Student: One loop of this target, a nuclear transport factor 2 family protein from a Planctomycetota bacterium, presents an isoleucine just after a pair of prolines. An 80-residue minibinder lies against it.

The target sequence is MSISRETLQRYLDVHNAAIDAGDFAALVQLFAPDGELHFVGIDFGPFAGRDAIAAAFRERPPINKLALTSVTADGNKATAVYATAENPGERAGTLVLTTDDELIRRLTISVIKRPTDG

The starting binder is SKEALKEMIEKLAEELVEKGKPAEDYVSILVRQLIAEEPERFKEYRELYGRLMKVVKEQRENGEEVDYDQILRMALEAIN

Co-folded model of the target and the binder:
Amino acid sequence: MSISRETLQRYLDVHNAAIDAGDFAALVQLFAPDGELHFVGIDFGPFAGRDAIAAAFRERPPINKLALTSVTADGNKATAVYATAENPGERAGTLVLTTDDELIRRLTISVIKRPTDG
Amino acid sequence: SKEALKEMIEKLAEELVEKGKPAEDYVSILVRQLIAEEPERFKEYRELYGRLMKVVKEQRENGEEVDYDQILRMALEAIN
């Protein structure tokens, strides 16, 4: 299993545990000190460095646990499709992660928007 | 104060409806504002999020339009 795949799995596990704890400090520590957090599909970020990422999680804390539905990893890059616990049969978006060693250099979270007229 | 938080949530809800936000965004933005103002109640507000999303899902499955006023009342009641 590649380092990027292992790092993505660890992100998911720490993310879901942080929701149970109501505390996202461990999630921030998975990023490199100069790591980046990007969002696509919502107007939020990007955030560079652990202080900015911590502030992002305080401003918009995760409230849905995530599960990966597919994962592709190649070298220092991993890509996954994810769903939420509230709607596990429906794709909610993608995660794209790059690593420096065992830390996250960049995480991009793409969120699929729902239409207003469902 | 709780009254100030309720007034803030009411004003935010009005703005979101005027902007035509989809129900999921309406729920998530209201709950996230509650968490931002009272982070010590994170777990309680996360449970509220689940209840509100259940209302949205059930109304849509019944072919109904989402009742935004019901969602707002539930959020305001949770502040107490």

What kind of evidence do we have?

Tutor: The structures and every shift in binding, up or down, come from computation, and no measurement has confirmed them.

Student: The first design is E24P+R32E. On the binder's second helix, Glu24 rests against target Arg114. Arg32 touches target Ile63 and hydrogen-bonds to the Pro61 backbone, close to the like charge of Arg60. What happens?

Tutor: The pair is predicted to impair binding, and no reliable pose emerges. Proline may disturb the helix, and glutamate cannot donate that hydrogen bond, but their effects are not separated.

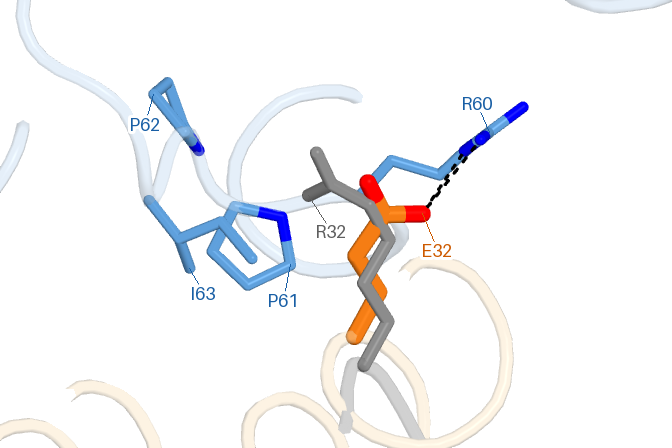
R32E beside target Arg60, Pro61 and Ile63, with the old side chain gray, the new one orange and target residues blue. The close-ups each come from a single predicted structure, whose polar contacts are dashed; the text follows the consensus of the predictions, so the two can differ.

Student: What about F42Y, on the third helix? Phe42 sits among target Ile19, Gly22, Phe24, Pro61 and Ile63.

Tutor: It is superior by the score and becomes the working design. Tyr42 keeps Gly22, Phe24 and Pro61 and hydrogen-bonds to the target's Pro62 backbone. The hydroxyl probably anchors a ring that already suits this greasy patch.

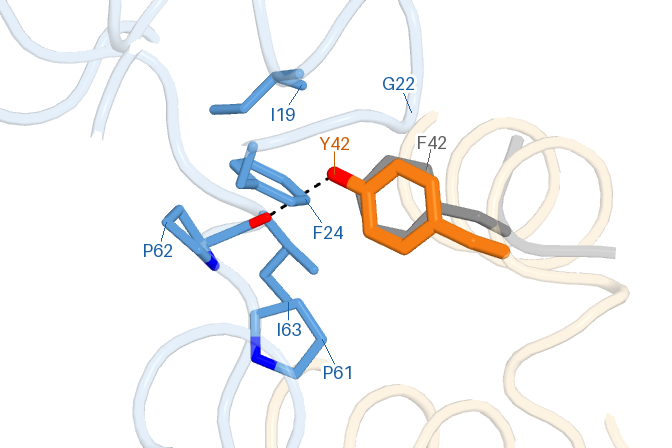
F42Y among target Ile19, Gly22, Phe24 and Pro62.

Student: Next is K19E+I29L+Y42K. Lys19 grazes target Thr116, Ile29 has no lasting contact, and Tyr42 holds the patch you describe.

Tutor: That design is far inferior by the score, with no dependable pose. Trading a ring for a charge among nonpolar residues is a plausible cause, though the other replacements may contribute.

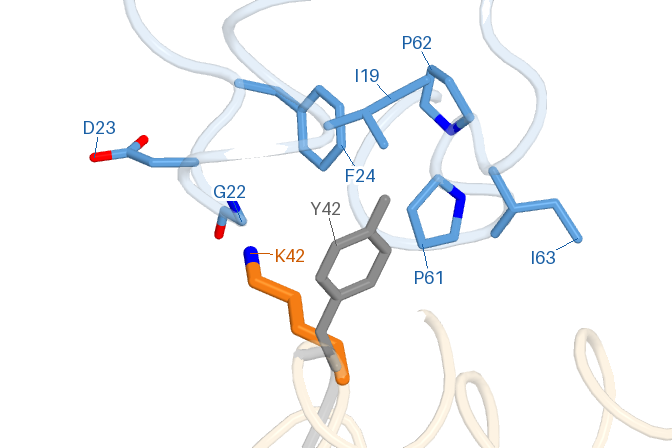
Y42K laid onto the earlier pose, near target Ile19, Phe24 and Pro62.

Student: And Y49H? Tyr49, further along the third helix, touches target Ile63 and Glu86 and hydrogen-bonds to Asn64.

Tutor: Here histidine is predicted to impair binding, so Tyr49 stays. His49 retains only Ile63, while binder Arg32 and Tyr42 lose contacts with target Pro61. The shorter ring may loosen the fit beyond its own position.

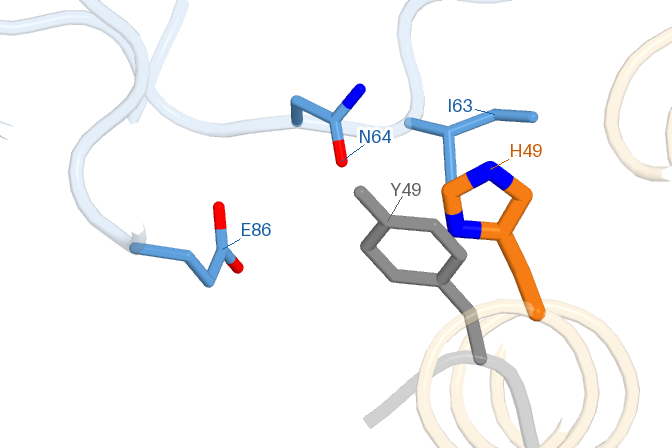
Y49H beside target Ile63, Asn64 and Glu86.

Student: How does R32Y fare? Arg32 lies against target Arg60 and Ile63 and bonds to the Pro61 backbone.

Tutor: Predicted binding is greatly impaired, and the pose becomes uncertain. Tyrosine removes the like charge, but a rigid ring may be unable to follow the loop as arginine does.

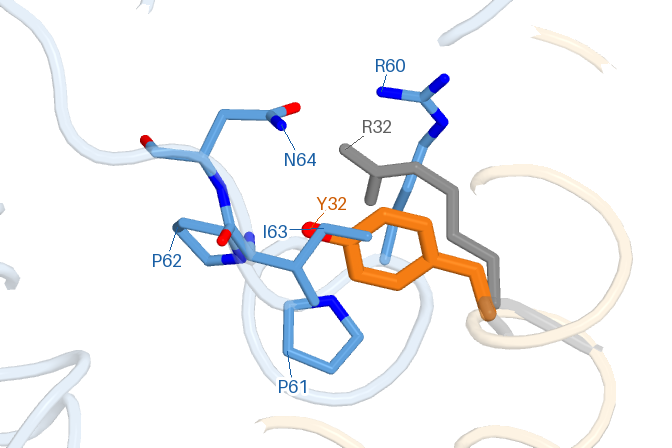
R32Y laid onto the earlier pose, near target Arg60, Pro61 and Ile63.

Student: Consider S28L+V31P, both on the second helix. Ser28 makes no steady contact, and Val31 only brushes target Ile63.

Tutor: Together they are predicted to improve binding, and both enter the working design. Leu28 now meets Ile63, while Pro31 has no stable partner. Binder Tyr42 gains target Ile19, although Arg32 loses its backbone bond. Extra nonpolar cover for Ile63 could explain the gain, but this design cannot apportion the credit.

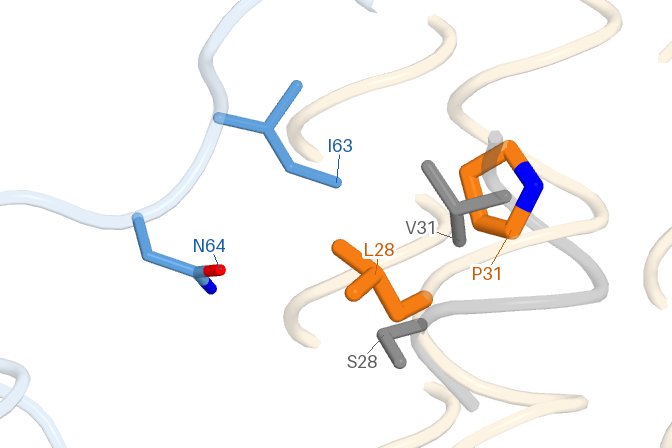
S28L and V31P near target Ile63 and Asn64.

Student: Then comes V17I+E24D+R32Q. Val17 and Glu24 have no consistent target contact at this point, and Arg32 leans on target Arg60 and Pro61.

Tutor: This design is superior by the score, and all three are carried forward. Ile17 stays out of the interface. Asp24 forms a salt bridge with target Arg114, despite nearby Asp117. Gln32 keeps the packing and restores the bond to the Pro61 backbone, with no positive charge facing Arg60. Either the bridge or the neutral amide might help.

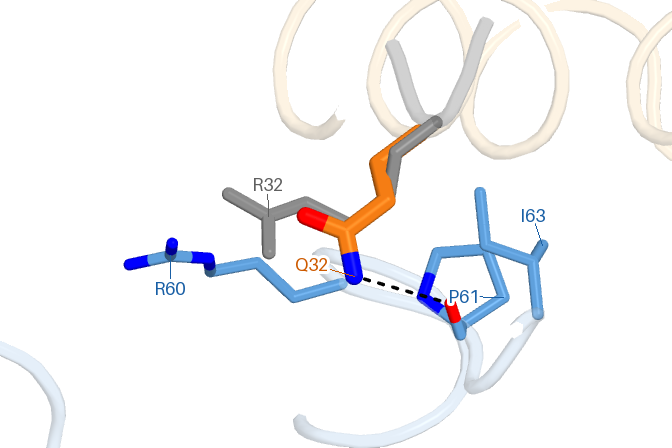
R32Q beside target Arg60, Pro61 and Ile63.

Student: What does Y42W do? Tyr42 currently contacts target Ile19, Gly22, Phe24 and Ile63, and bonds to the Pro62 backbone.

Tutor: It is far inferior by the score. Trp42 keeps those neighbors and adds Pro61, but its hydrogen bond goes to the Ile19 backbone instead. Such ample contact does not readily explain so large a drop; the bulk or the missing Pro62 bond may matter.

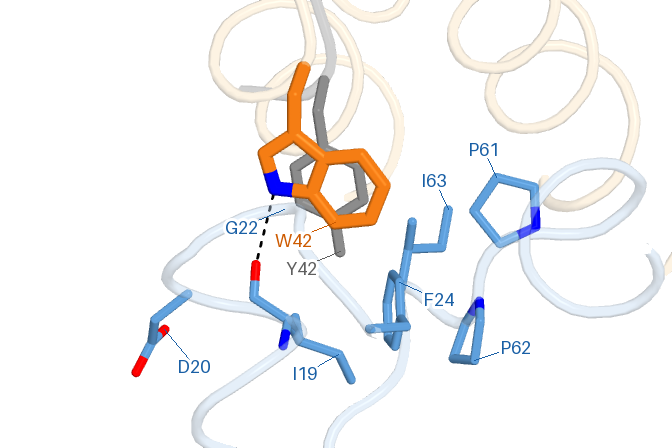
Y42W among target Ile19, Phe24, Pro61 and Pro62.

Student: Take A23L+I35M+Y49L. Ala23 touches target Asp117 and bonds to it through the binder's backbone. Ile35 rests on target Pro61, and Tyr49 meets Ile63 and bonds to Asn64.

Tutor: A large impairment of binding is predicted, with no trustworthy pose. The new residues are all nonpolar, but their shapes may not fit. Three contact points change at once, so none can be singled out.

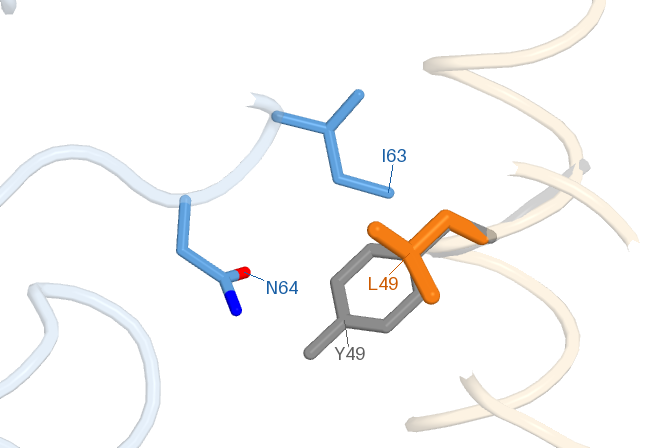
Y49L laid onto the earlier pose, beside target Ile63 and Asn64.

Student: And Y49N+Y68N? Tyr49 still lies against target Ile63 and Asn64, while Tyr68, on the fourth helix, skims Asp117 and Gly118.

Tutor: By the score this is far inferior, and its placement is unreliable. Asparagine may offer Ile63 too little surface, or losing Tyr68 may unsettle the binder's fold.

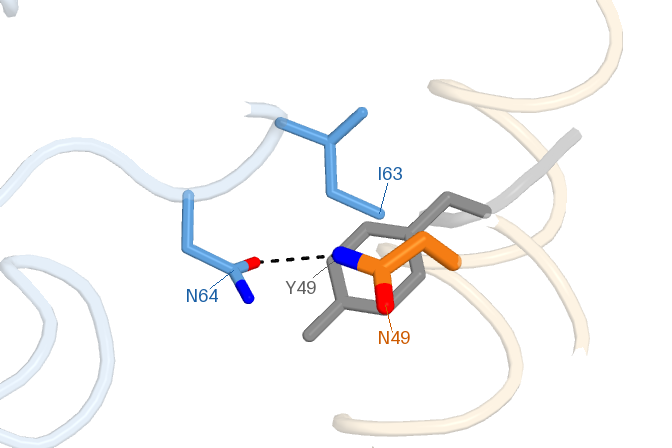
Y49N beside target Ile63 and Asn64.

Student: Suppose Y49R alone replaces that tyrosine, with its Ile63 contact and Asn64 bond.

Tutor: Arginine is predicted to impair binding severely. It touches Ile63 and forms a salt bridge with target Glu86, but Asn64 is lost, as is binder Lys57's bridge to Glu86. It appears to trade one bridge for another while giving up a ring.

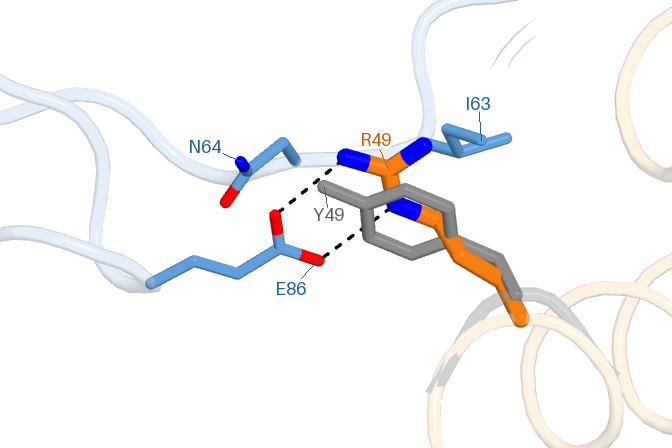
Y49R near target Ile63, Asn64 and Glu86.

Student: What of D24E+Y42H? Asp24 pairs with target Arg114, and Tyr42 occupies the Ile19 and Phe24 patch, bonded to Pro62.

Tutor: The design is inferior by the score. Glu24 preserves the salt bridge, but His42 reaches only target Ala21 and Gly22, and binder Arg46 loses its bond to the Ile63 backbone. Those losses suggest histidine is too short here, though it is not tested alone.

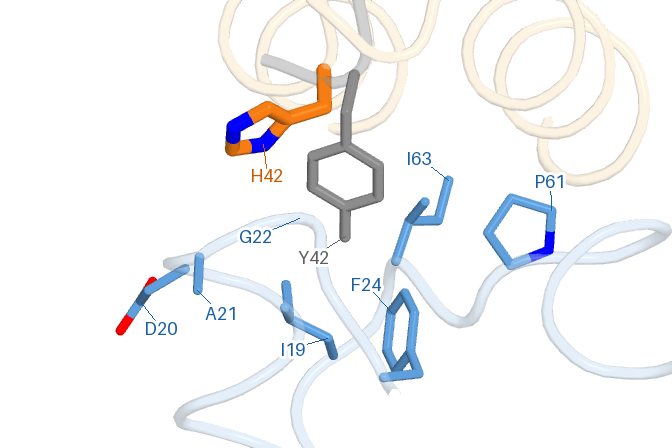
Y42H near target Ile19, Ala21, Gly22 and Phe24.

Student: L28S restores the starting serine where Leu28 touches target Ile63. How does that go?

Tutor: The reversal is predicted to impair binding, so leucine remains. Ser28 scarcely reaches Ile63, and binder Gln32 trades its packing on target Arg60 for Ile63. This isolates a benefit of leucine, probably its nonpolar surface, while leaving Pro31's role unknown.

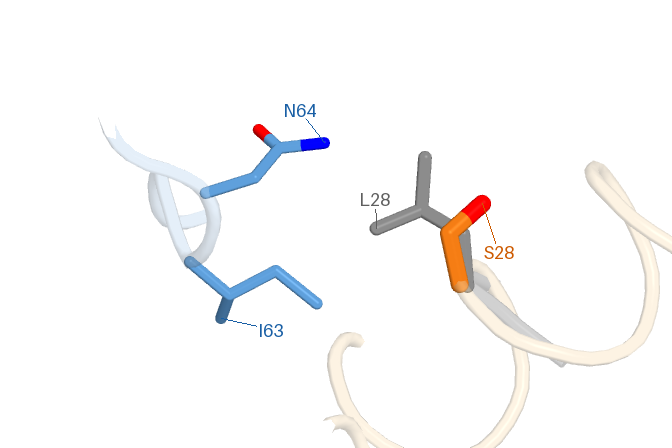
L28S beside target Ile63 and Asn64.

Student: Y49H now appears in the present working design, where Tyr49 contacts target Ile63 and bonds to Asn64.

Tutor: This time it is superior by the score and is kept. His49 again touches only Ile63, but now binder Gln32 and Ile35 also reach that isoleucine, while Tyr42 leaves it. The replacements accepted since the earlier attempt may let the binder settle differently around the smaller ring. The Asn64 bond seems dispensable in this setting.

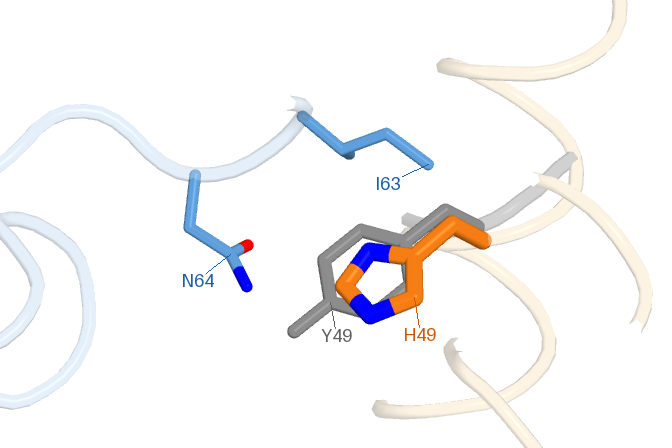
Y49H near target Ile63 and Asn64.

Student: And Y42W with His49 in place? Tyr42 touches target Ile19, Gly22 and Phe24 and bonds to the Pro62 backbone.

Tutor: Once more, predicted binding is heavily impaired. Trp42 holds only Ile19 and Gly22, and binder Gln32 loses a hydrogen bond to target Arg60. In both settings tryptophan forfeits the Pro62 bond, which suggests that tyrosine's geometry matters more than ring area.

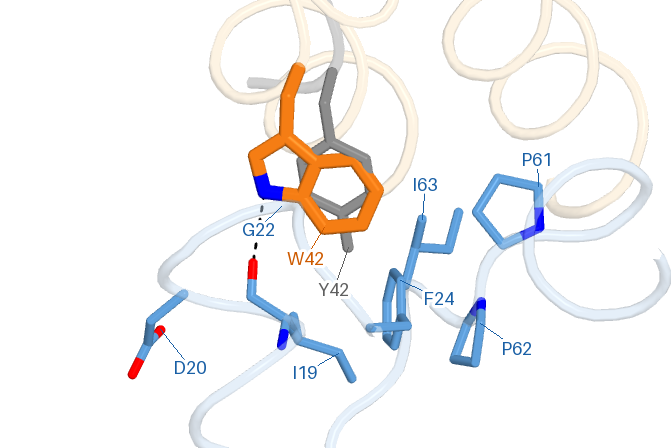
Y42W near target Ile19, Gly22, Phe24 and Pro62.

Student: What about Q32E? Gln32 lies along target Arg60, Pro61 and Ile63, hydrogen-bonding to Arg60 and the Pro61 backbone.

Tutor: It is far inferior by the score, without a credible pose. An acid looks attractive beside arginine, but glutamate has no hydrogen to donate to a backbone carbonyl and may repel it instead.

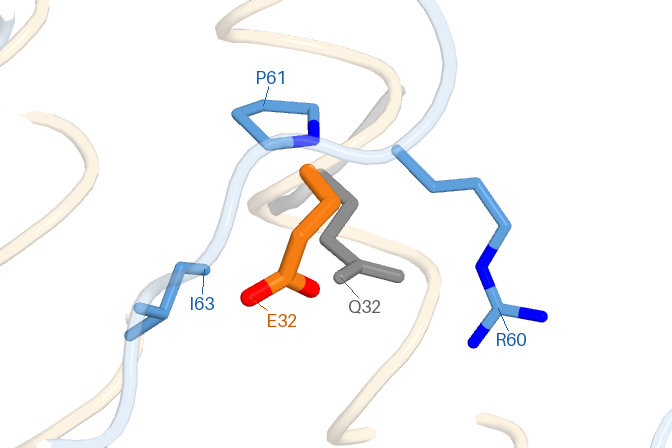
Q32E laid onto the earlier pose, beside target Arg60, Pro61 and Ile63.

Student: Q32N shortens the amide that makes those bonds to target Arg60 and Pro61. What follows?

Tutor: That is predicted to impair binding sharply, and no convincing pose is found, so Gln32 stays. With the same chemistry but one less methylene, asparagine probably falls short of the loop.

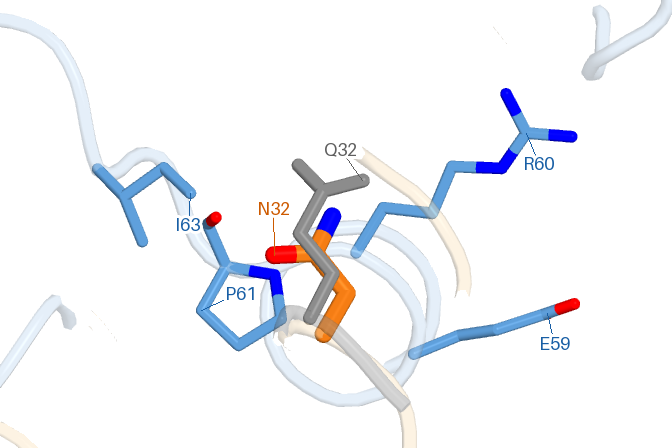
Q32N near target Arg60, Pro61 and Ile63.

Student: And Y42E, where Tyr42 covers target Ile19, Gly22 and Phe24 and bonds to Pro62?

Tutor: The result is far inferior by the score, and the pose is doubtful. Glutamate likely puts an uncompensated charge against the nonpolar patch, with neither a ring nor a hydrogen-bond donor.

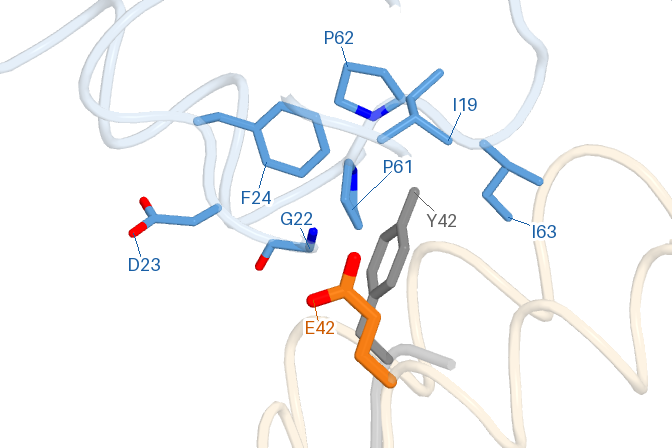
Y42E laid onto the earlier pose, among target Ile19, Phe24 and Pro62.

Student: Which design comes out best overall?

Tutor: The one carrying V17I+E24D+S28L+V31P+R32Q+F42Y+Y49H. It is far superior to the start by the score, and its interface is modelled with confidence.

Its sequence is SKEALKEMIEKLAEELIEKGKPADDYVLILPQQLIAEEPERYKEYRELHGRLMKVVKEQRENGEEVDYDQILRMALEAIN

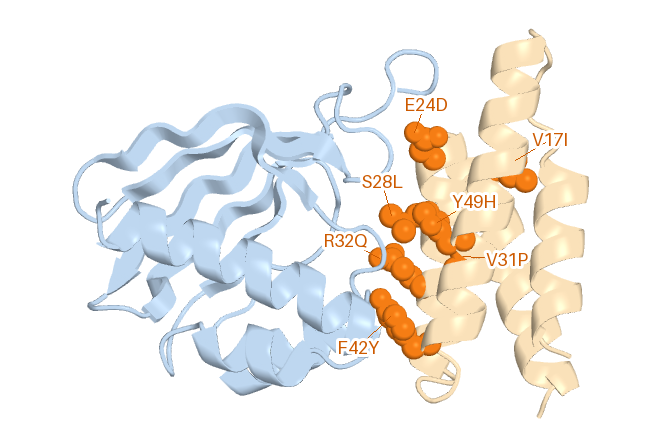
The whole final complex, with the target pale blue, the binder pale orange and side chains that differ from the start as orange spheres.

Student: So what does this target want from a binder?

Tutor: The predictions favor surrounding target Ile63 while hydrogen-bonding to the backbone of its loop. Binder Leu28 and Ile35 supply nonpolar cover, and Gln32, Tyr42 and Arg46 bond to the backbone at Pro61, Pro62 and Ile63, respectively.

At binder position 42 they favor tyrosine, whose ring also covers target Ile19 and Phe24. Phenylalanine is inferior by the score and tryptophan far more so, and designs with histidine or a charge there also lose ground. At 32 they favor glutamine, a neutral donor with enough reach; avoid glutamate, asparagine and tyrosine. Position 49 seems to suit a ring against Ile63, histidine or tyrosine depending on the rest of the binder, and arginine is best avoided. An acid at 24 can pair with target Arg114, although its separate contribution is unknown.